# Fitting a minibinder to S23 ribosomal protein

How does a small protein grip a surface where greasy side chains lie right beside charged ones? Covering hydrocarbon is usually favourable, while stripping water from a charge is costly. This helical site on S23 ribosomal protein confronts a 65-residue minibinder with both at once.

Target sequence: MKRHNYKNLKIWSIGIEIVDMVFIMTEKFPKEEKFGLISQINRCSISIPSNIAEGSSRSDKSFSHFIDIALGSSFELETQMIIAFKRKDITQEELNNIEEKLAEFQKMTMSFQNKL

Starting binder: MTKAHRFLFKNRGFLIEVIVNEPDEEIADQALEVFAALIEPDPDMDRIEERFDRVYEKYKRRAAQ

Here is the predicted structure of the unmutated complex.
């Protein structure tokens, strides 16, 4: 059984990039959303790399489970960003950029999971 | 990932297209509901396929007008 160094995993690095992008975007949201949508989006984004890091210290079967959680968080975040777009909290360009990064994460992470 | 997850992921480009660009809010909301099933740990394949087909048919009918 081989443990992974999560800091060397590209899926972790992409997850961190997603968090950075999300925090930059939500900083611009209206203040009245601070304790609702902003808080939910920010926490969801953090969950992505956090679950990869936690899973990386475990057996491959357990790691695969934490990867499922990270993927789930990525789909939840994607849904929340689409909602933010429909609310006019982000622009079409911002939505396109985060969608591209989320798709990259999702594809790479599923491929990584299949190899475990 | 389950069979339903793979189906939804394969078709997510279409679902997002409908959610973002469809002017009929009911169709767009239905597409969002189908897409959001990706969040579920074990979504029901028959339910998801049925709902996806309904969104697809409504969207195509609307787009033909």
């Amino acid at each position: 059984m081989k443990r992974h160094n999560y800091k060397n995993l590209k899926i972790w690095s992409i997850g961190i990039e997603i968090v950075d992008m999300v925090f930059i975007m939500t900083e611009k949201f209206p203040k009245e959303e601070k304790f609702g949508l902003i808080s939910q989006i920010n926490r969801c984004s953090i969950s992505i790399p956090s679950n990869i890091a936690e899973g990386s210290s475990r057996s491959d079967k357990s790691f695969s489970h934490f990867i499922d959680i990270a993927l789930g968080s990525s789909f939840e975040l994607e849904t929340q960003m689409i909602i933010a777009f429909k609310r006019k909290d982000i622009t079409q360009e911002e939505l396109n950029n985060i969608e591209e990064k989320l798709a990259e994460f999702q594809k790479m992470t599923m491929s990584f999971q299949n190899k475990l | 990932m389950t069979k339903a997850h793979r189906f939804l992921f394969k078709n997510r480009g279409f679902l997002i297209e409908v959610i973002v660009n469809e002017p009929d809010e009911e169709i767009a909301d239905q597409a969002l509901e189908v897409f959001a099933a990706l969040i579920e740990p074990d979504p029901d394949m028959d339910r998801i396929e049925e709902r996806f087909d309904r969104v697809y048919e409504k969207y195509k009918r609307r787009a033909a007008q």

All structures and effects here come from computation, not from experiment. Each candidate is made from the template, meaning the best design so far, and compared with it. Substitutions are always in the binder, and residues numbered 68 or higher belong to the target.

## 1. His5Asn and Phe35Met

His5, on the binder's first helix, has no steady partner, while Phe35, on the second, lies against the target's Glu78, Thr79 and Ile82. Would you expect His5Asn with Phe35Met to destabilise the complex?

No, it is predicted to be greatly stabilised, and this becomes the template. Asn5 hydrogen-bonds to the backbone of Asp68 and meets Leu71 and Phe75, while Met35 keeps Glu78 and Ile82. The new bond, methionine's flexibility or both could be responsible.

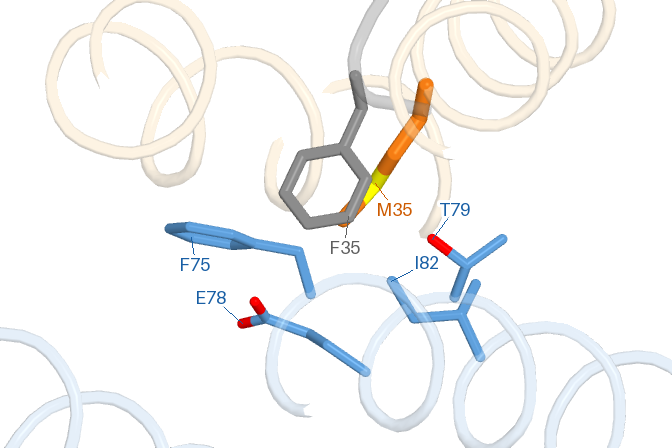
Phe35Met beside Glu78, Thr79 and Ile82, with the old side chain gray, the new one orange and target residues blue. In every panel, a dashed line is a polar contact in that particular model; only those that persist from model to model count as bonds in the text.

## 2. Met1Gly and Met35Glu

Met1, in the binder's opening loop, touches target Met110, and Met35 touches Glu78 and Ile82. Can you tell whether Met1Gly with Met35Glu affects binding?

It seems to: predicted binding weakens, so the template stays. Gly1 lets go of Met110, and Glu35 hydrogen-bonds to Thr79 but sits near the negative Glu78. Repulsion and lost packing may both contribute.

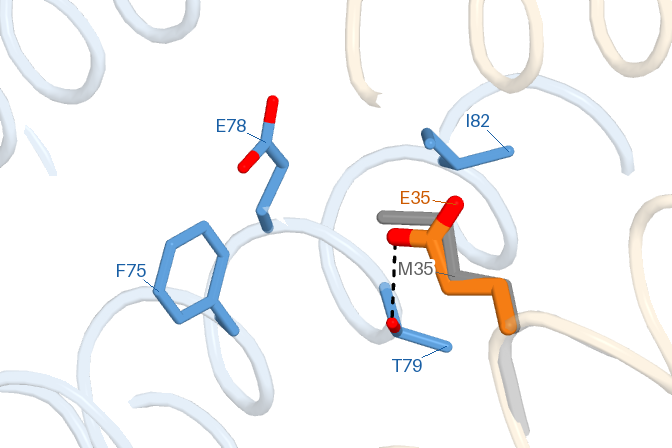
Met35Glu near target Glu78, Thr79 and Ile82.

## 3. Asn5Gln and Val20Ala

Asn5 bonds to the target backbone at Asp68, and Val20, further along the first helix, rests on Phe85. If Asn5Gln and Val20Ala went in, would the complex be more or less stable?

Much less stable, by prediction, and neither is kept. The binder cannot be placed reliably, so its contacts are unknown. A longer amide may fit poorly, or alanine may fall short of Phe85.

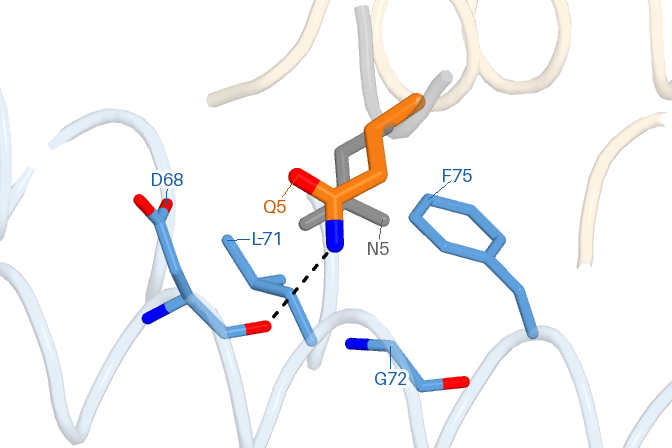
Asn5Gln near target Asp68, Leu71 and Phe75.

## 4. Leu8Arg

Leu8, on the first helix, leans against the target's Phe75. Should Leu8Arg be avoided?

Yes, predicted binding drops sharply, and leucine stays. Arg8 still reaches Phe75, but binder Ile39 loses that ring and Met35 loses Glu78. A plausible cost is bringing a charge onto a hydrophobic patch without a salt bridge.

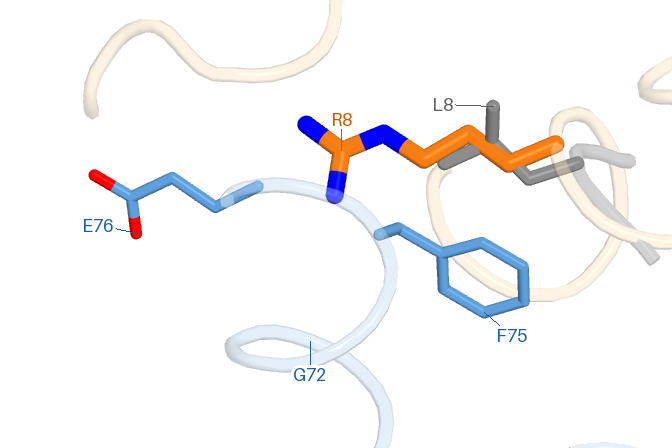
Leu8Arg beside target Gly72, Phe75 and Glu76.

## 5. Ile19Gly

Ile19, on the first helix, meets the target's Ile82. Suppose you are considering Ile19Gly: is it worth it?

Probably not; binding is predicted to fall, and the template stands. Gly19 makes a backbone hydrogen bond to Lys86, and binder Val20 and Leu32 now reach Ile82. This apparently fails to repay the missing side chain, and glycine also tends to loosen helices.

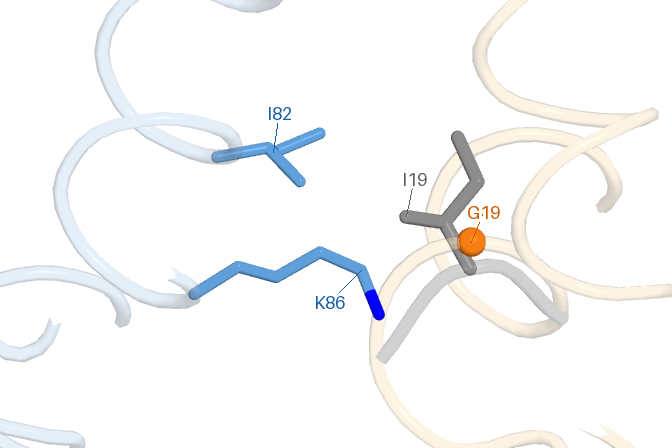
Ile19Gly beside target Ile82 and Lys86.

## 6. Met1Trp and Leu32Ser

Met1 contacts target Met110, and Leu32, on the second helix, lies against Lys86. Would you expect Met1Trp with Leu32Ser to destabilise the complex?

Yes, severe destabilisation is predicted, and both are dropped. No dependable bound arrangement emerges. Tryptophan could crowd its neighbours and serine could forfeit hydrophobic contact, but the effects cannot be separated.

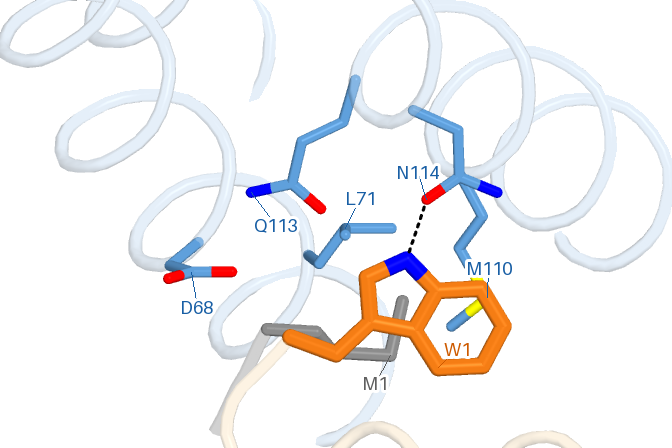
Met1Trp among target Asp68, Leu71, Met110 and Gln113.

## 7. Asn5Asp and Arg12Asn

Asn5 bonds to the Asp68 backbone. Arg12, on the first helix, forms salt bridges with target Glu78 and Glu99, hydrogen-bonds to Gln106 and touches Ala103. Does Asn5Asp with Arg12Asn affect binding?

It seems to: modelled binding weakens greatly, leaving the template as it is. The binder's position is uncertain, but chemistry suggests two problems. Aspartate puts a negative charge near Asp68 in place of a hydrogen-bond donor, and Asn12 cannot form salt bridges.

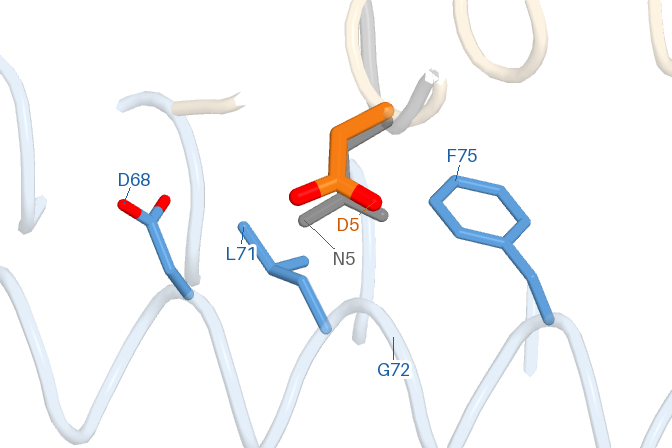
Asn5Asp, laid onto the template's pose, near target Asp68, Leu71 and Phe75.

## 8. Phe9Glu

Phe9, on the first helix, spreads over the target's Gln106, Lys107 and Met110. With Phe9Glu, would the complex be more or less stable?

Far less stable, according to the prediction, so Phe9 remains. Glu9 keeps only Met110 and gains no salt bridge to Lys107. The ring's broad nonpolar surface probably suits these long side chains better than a carboxylate does.

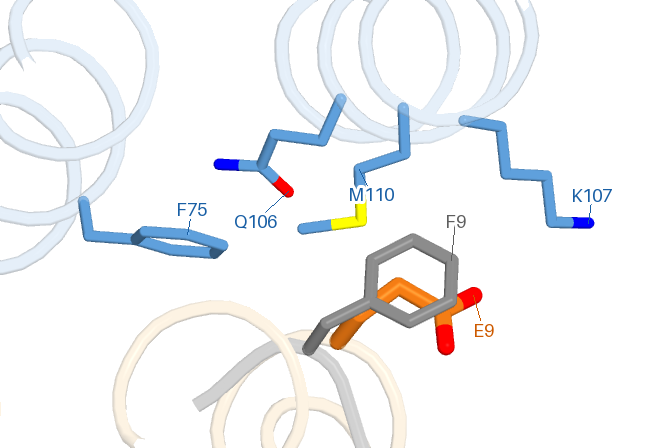
Phe9Glu among target Phe75, Gln106, Lys107 and Met110.

## 9. Met35His

Met35 lies against the target's Glu78 and Ile82. Should Met35His be avoided?

Yes, computed binding falls steeply, and methionine is retained. There is no trustworthy structure to explain why, though a rigid, polar ring may fit badly where a pliable, nonpolar chain sits comfortably.

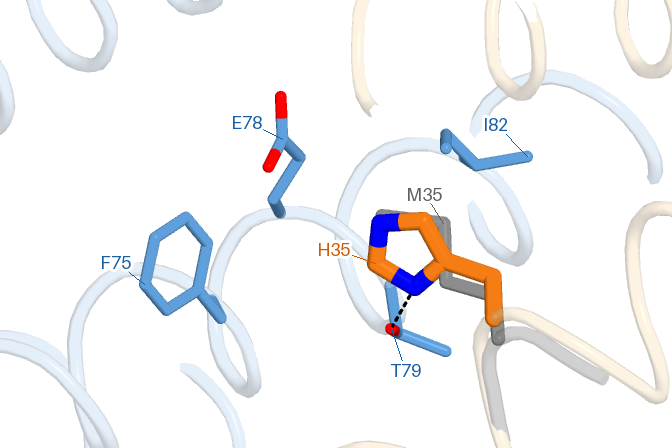
Met35His near target Glu78, Thr79 and Ile82.

## 10. Leu8Phe

Leu8 has the target's Phe75 as its partner. Is Leu8Phe worth making?

Not for binding; essentially no change is expected, and the template keeps leucine. Phe8 touches both Phe75 and Glu78, while binder Ile16 and Met35 lose Glu78. A larger nonpolar group seems tolerated, with gains and losses perhaps cancelling.

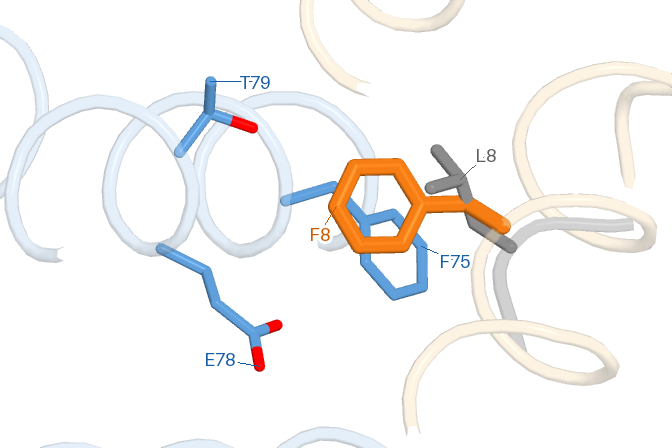
Leu8Phe beside target Phe75, Glu78 and Thr79.

## 11. Ile16Thr

Ile16, on the first helix, contacts the target's Glu78 and Ile82. Would you expect Ile16Thr to destabilise the complex?

No, stabilisation is predicted, and Thr16 joins the template. It keeps Ile82 and releases Glu78, against which binder Arg12 now nestles. A smaller, more polar residue may be a better neighbour for that charged pair.

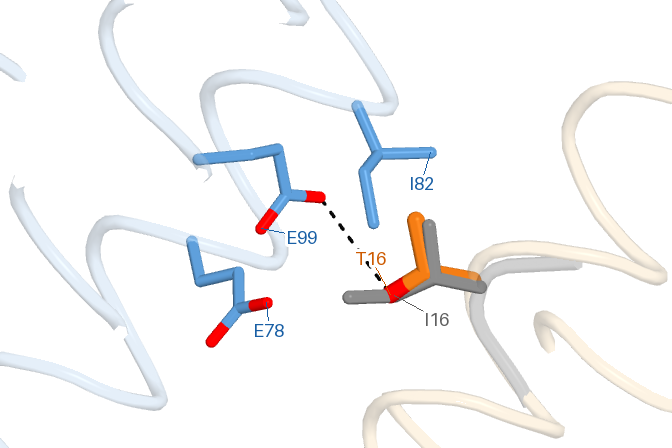
Ile16Thr near target Glu78, Ile82 and Glu99.

## 12. Asn5Gln and Ile39Leu

Asn5 engages the Asp68 backbone and Phe75, while Ile39, on the second helix, touches target Phe75, Glu76 and Thr79. Can you tell whether Asn5Gln with Ile39Leu affects binding?

It seems to: predicted binding is much weaker, and neither is adopted. Both new residues keep the old partners, so their own contacts do not explain the fall. Elsewhere, binder Arg12 and Met35 lose packing against Glu78 and Leu32 leaves Ile83, suggesting a shifted fit.

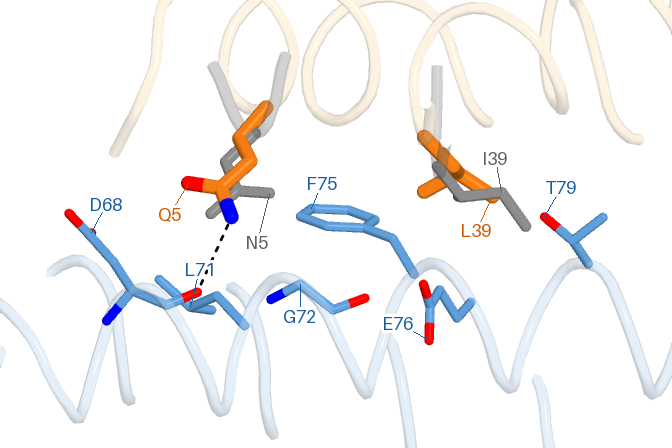
Asn5Gln and Ile39Leu with target Asp68, Phe75, Glu76 and Thr79.

## 13. Asn21Gly

Asn21, on the first helix, makes no lasting contact with the target. If Asn21Gly went in, would the complex be more or less stable?

About equally stable, the prediction says, so Asn21 stays. Glycine finds no partner either, which probably explains the indifference.

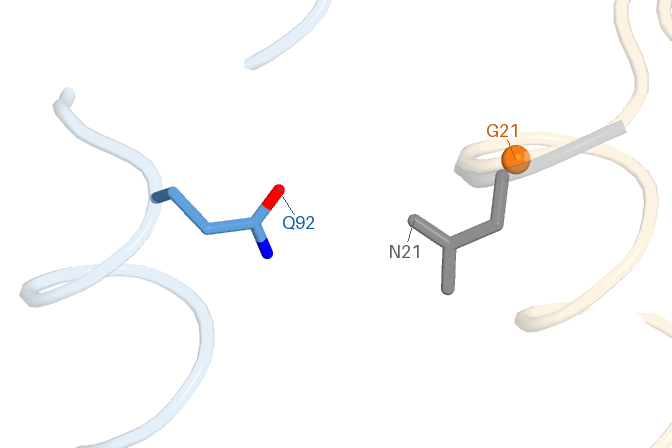
Asn21Gly with target Gln92.

## 14. Ile39Val

Ile39 sits against the target's Phe75, Glu76 and Thr79. Should Ile39Val be avoided?

No, it boosts predicted binding and enters the template. Val39 gives up Thr79 but keeps the others, and binder Arg12 now reaches Phe75. Trimming one carbon while preserving the branch near the backbone may let the helices settle better.

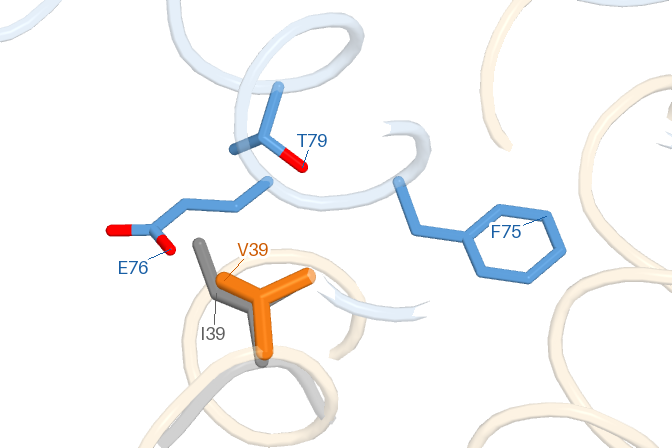
Ile39Val beside target Phe75, Glu76 and Thr79.

## 15. Val20Phe and Met35Trp

Val20 touches target Phe85, and Met35 now meets Glu78, Thr79 and Ile82. Would Val20Phe with Met35Trp be worthwhile?

Probably not; binding is predicted to fall a long way, and the template is unchanged. No convincing placement of the binder is found. Either bulky ring could be holding the surfaces apart.

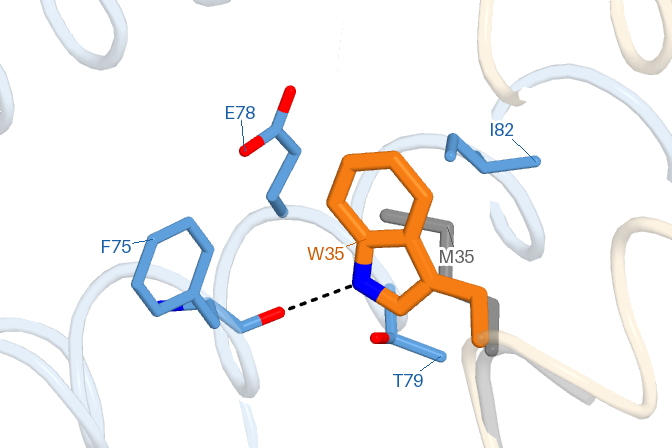
Met35Trp near target Glu78, Thr79 and Ile82.

## 16. Asn5Ala and Met35Gln

Asn5 bonds to the target's Asp68 backbone and touches Leu71 and Phe75, while Met35 spans Glu78, Thr79 and Ile82. Would you expect Asn5Ala with Met35Gln to destabilise the complex?

Yes, a large loss of stability is predicted, and both are discarded. Ala5 retains only Phe75, and Gln35 hydrogen-bonds to Thr79 but leaves Glu78 and Ile82. The missing backbone bond and the lost hydrophobic contact are both plausible causes.

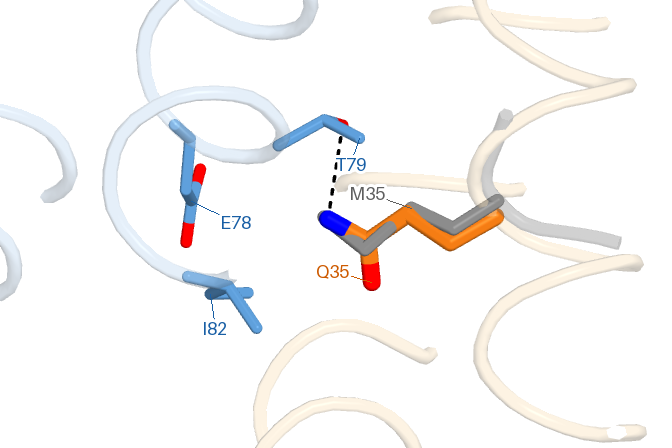
Met35Gln beside target Glu78, Thr79 and Ile82.

## 17. Leu8Met and Arg12Lys

Leu8 rests on target Phe75. Arg12 pairs with Glu78 and Glu99, hydrogen-bonds to Gln106 and touches Phe75 and Ala103. Does Leu8Met with Arg12Lys affect binding?

It seems to: predicted binding improves, and both are kept. Met8 holds Phe75, which binder Phe9 now also reaches. Lys12 retains Phe75, the Glu78 salt bridge and the Gln106 bond, but gives up Glu99 and Ala103. Better packing around Phe75 may be the reason, though neither substitution can be credited alone.

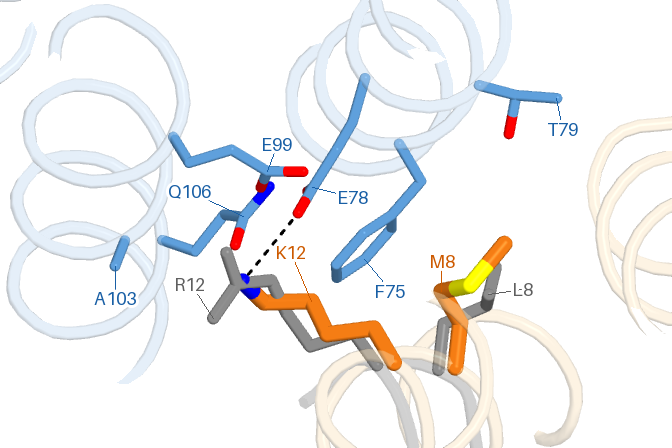
Leu8Met and Arg12Lys among target Phe75, Glu78, Glu99 and Gln106.

## What this target wants from a binder

The best design carries His5Asn, Leu8Met, Arg12Lys, Ile16Thr, Phe35Met and Ile39Val. Its interface is modelled with confidence, and it is predicted to bind far better than the starting binder.

Final binder: MTKANRFMFKNKGFLTEVIVNEPDEEIADQALEVMAALVEPDPDMDRIEERFDRVYEKYKRRAAQ

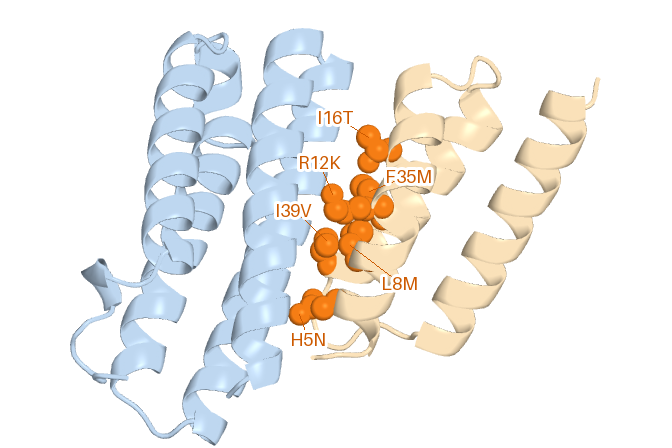
The final complex, with the target pale blue, the binder pale orange and side chains that differ from the start as orange spheres.

The predictions favour nonpolar cover for the target's hydrophobic residues. Binder Met8, Phe9 and Val39 gather around Phe75, with Phe9 extending to Met110. Ile19 and Met35 cover Ile82, and Val20 meets Phe85. Bigger is not always better, since threonine at 16 and valine at 39 each improve on isoleucine.

They also favour well-placed polar groups: asparagine at 5 to bond with the Asp68 backbone, and a long, positive side chain at 12 to engage Glu78 and Gln106. These preferences are less certain, because both positions change only alongside others.

The clearest things to avoid, as predicted from single substitutions, are arginine at 8, glutamate at 9, glycine at 19 and histidine at 35. Every candidate that replaces Asn5 or Met35 also fares worse, so the predictions favour keeping both.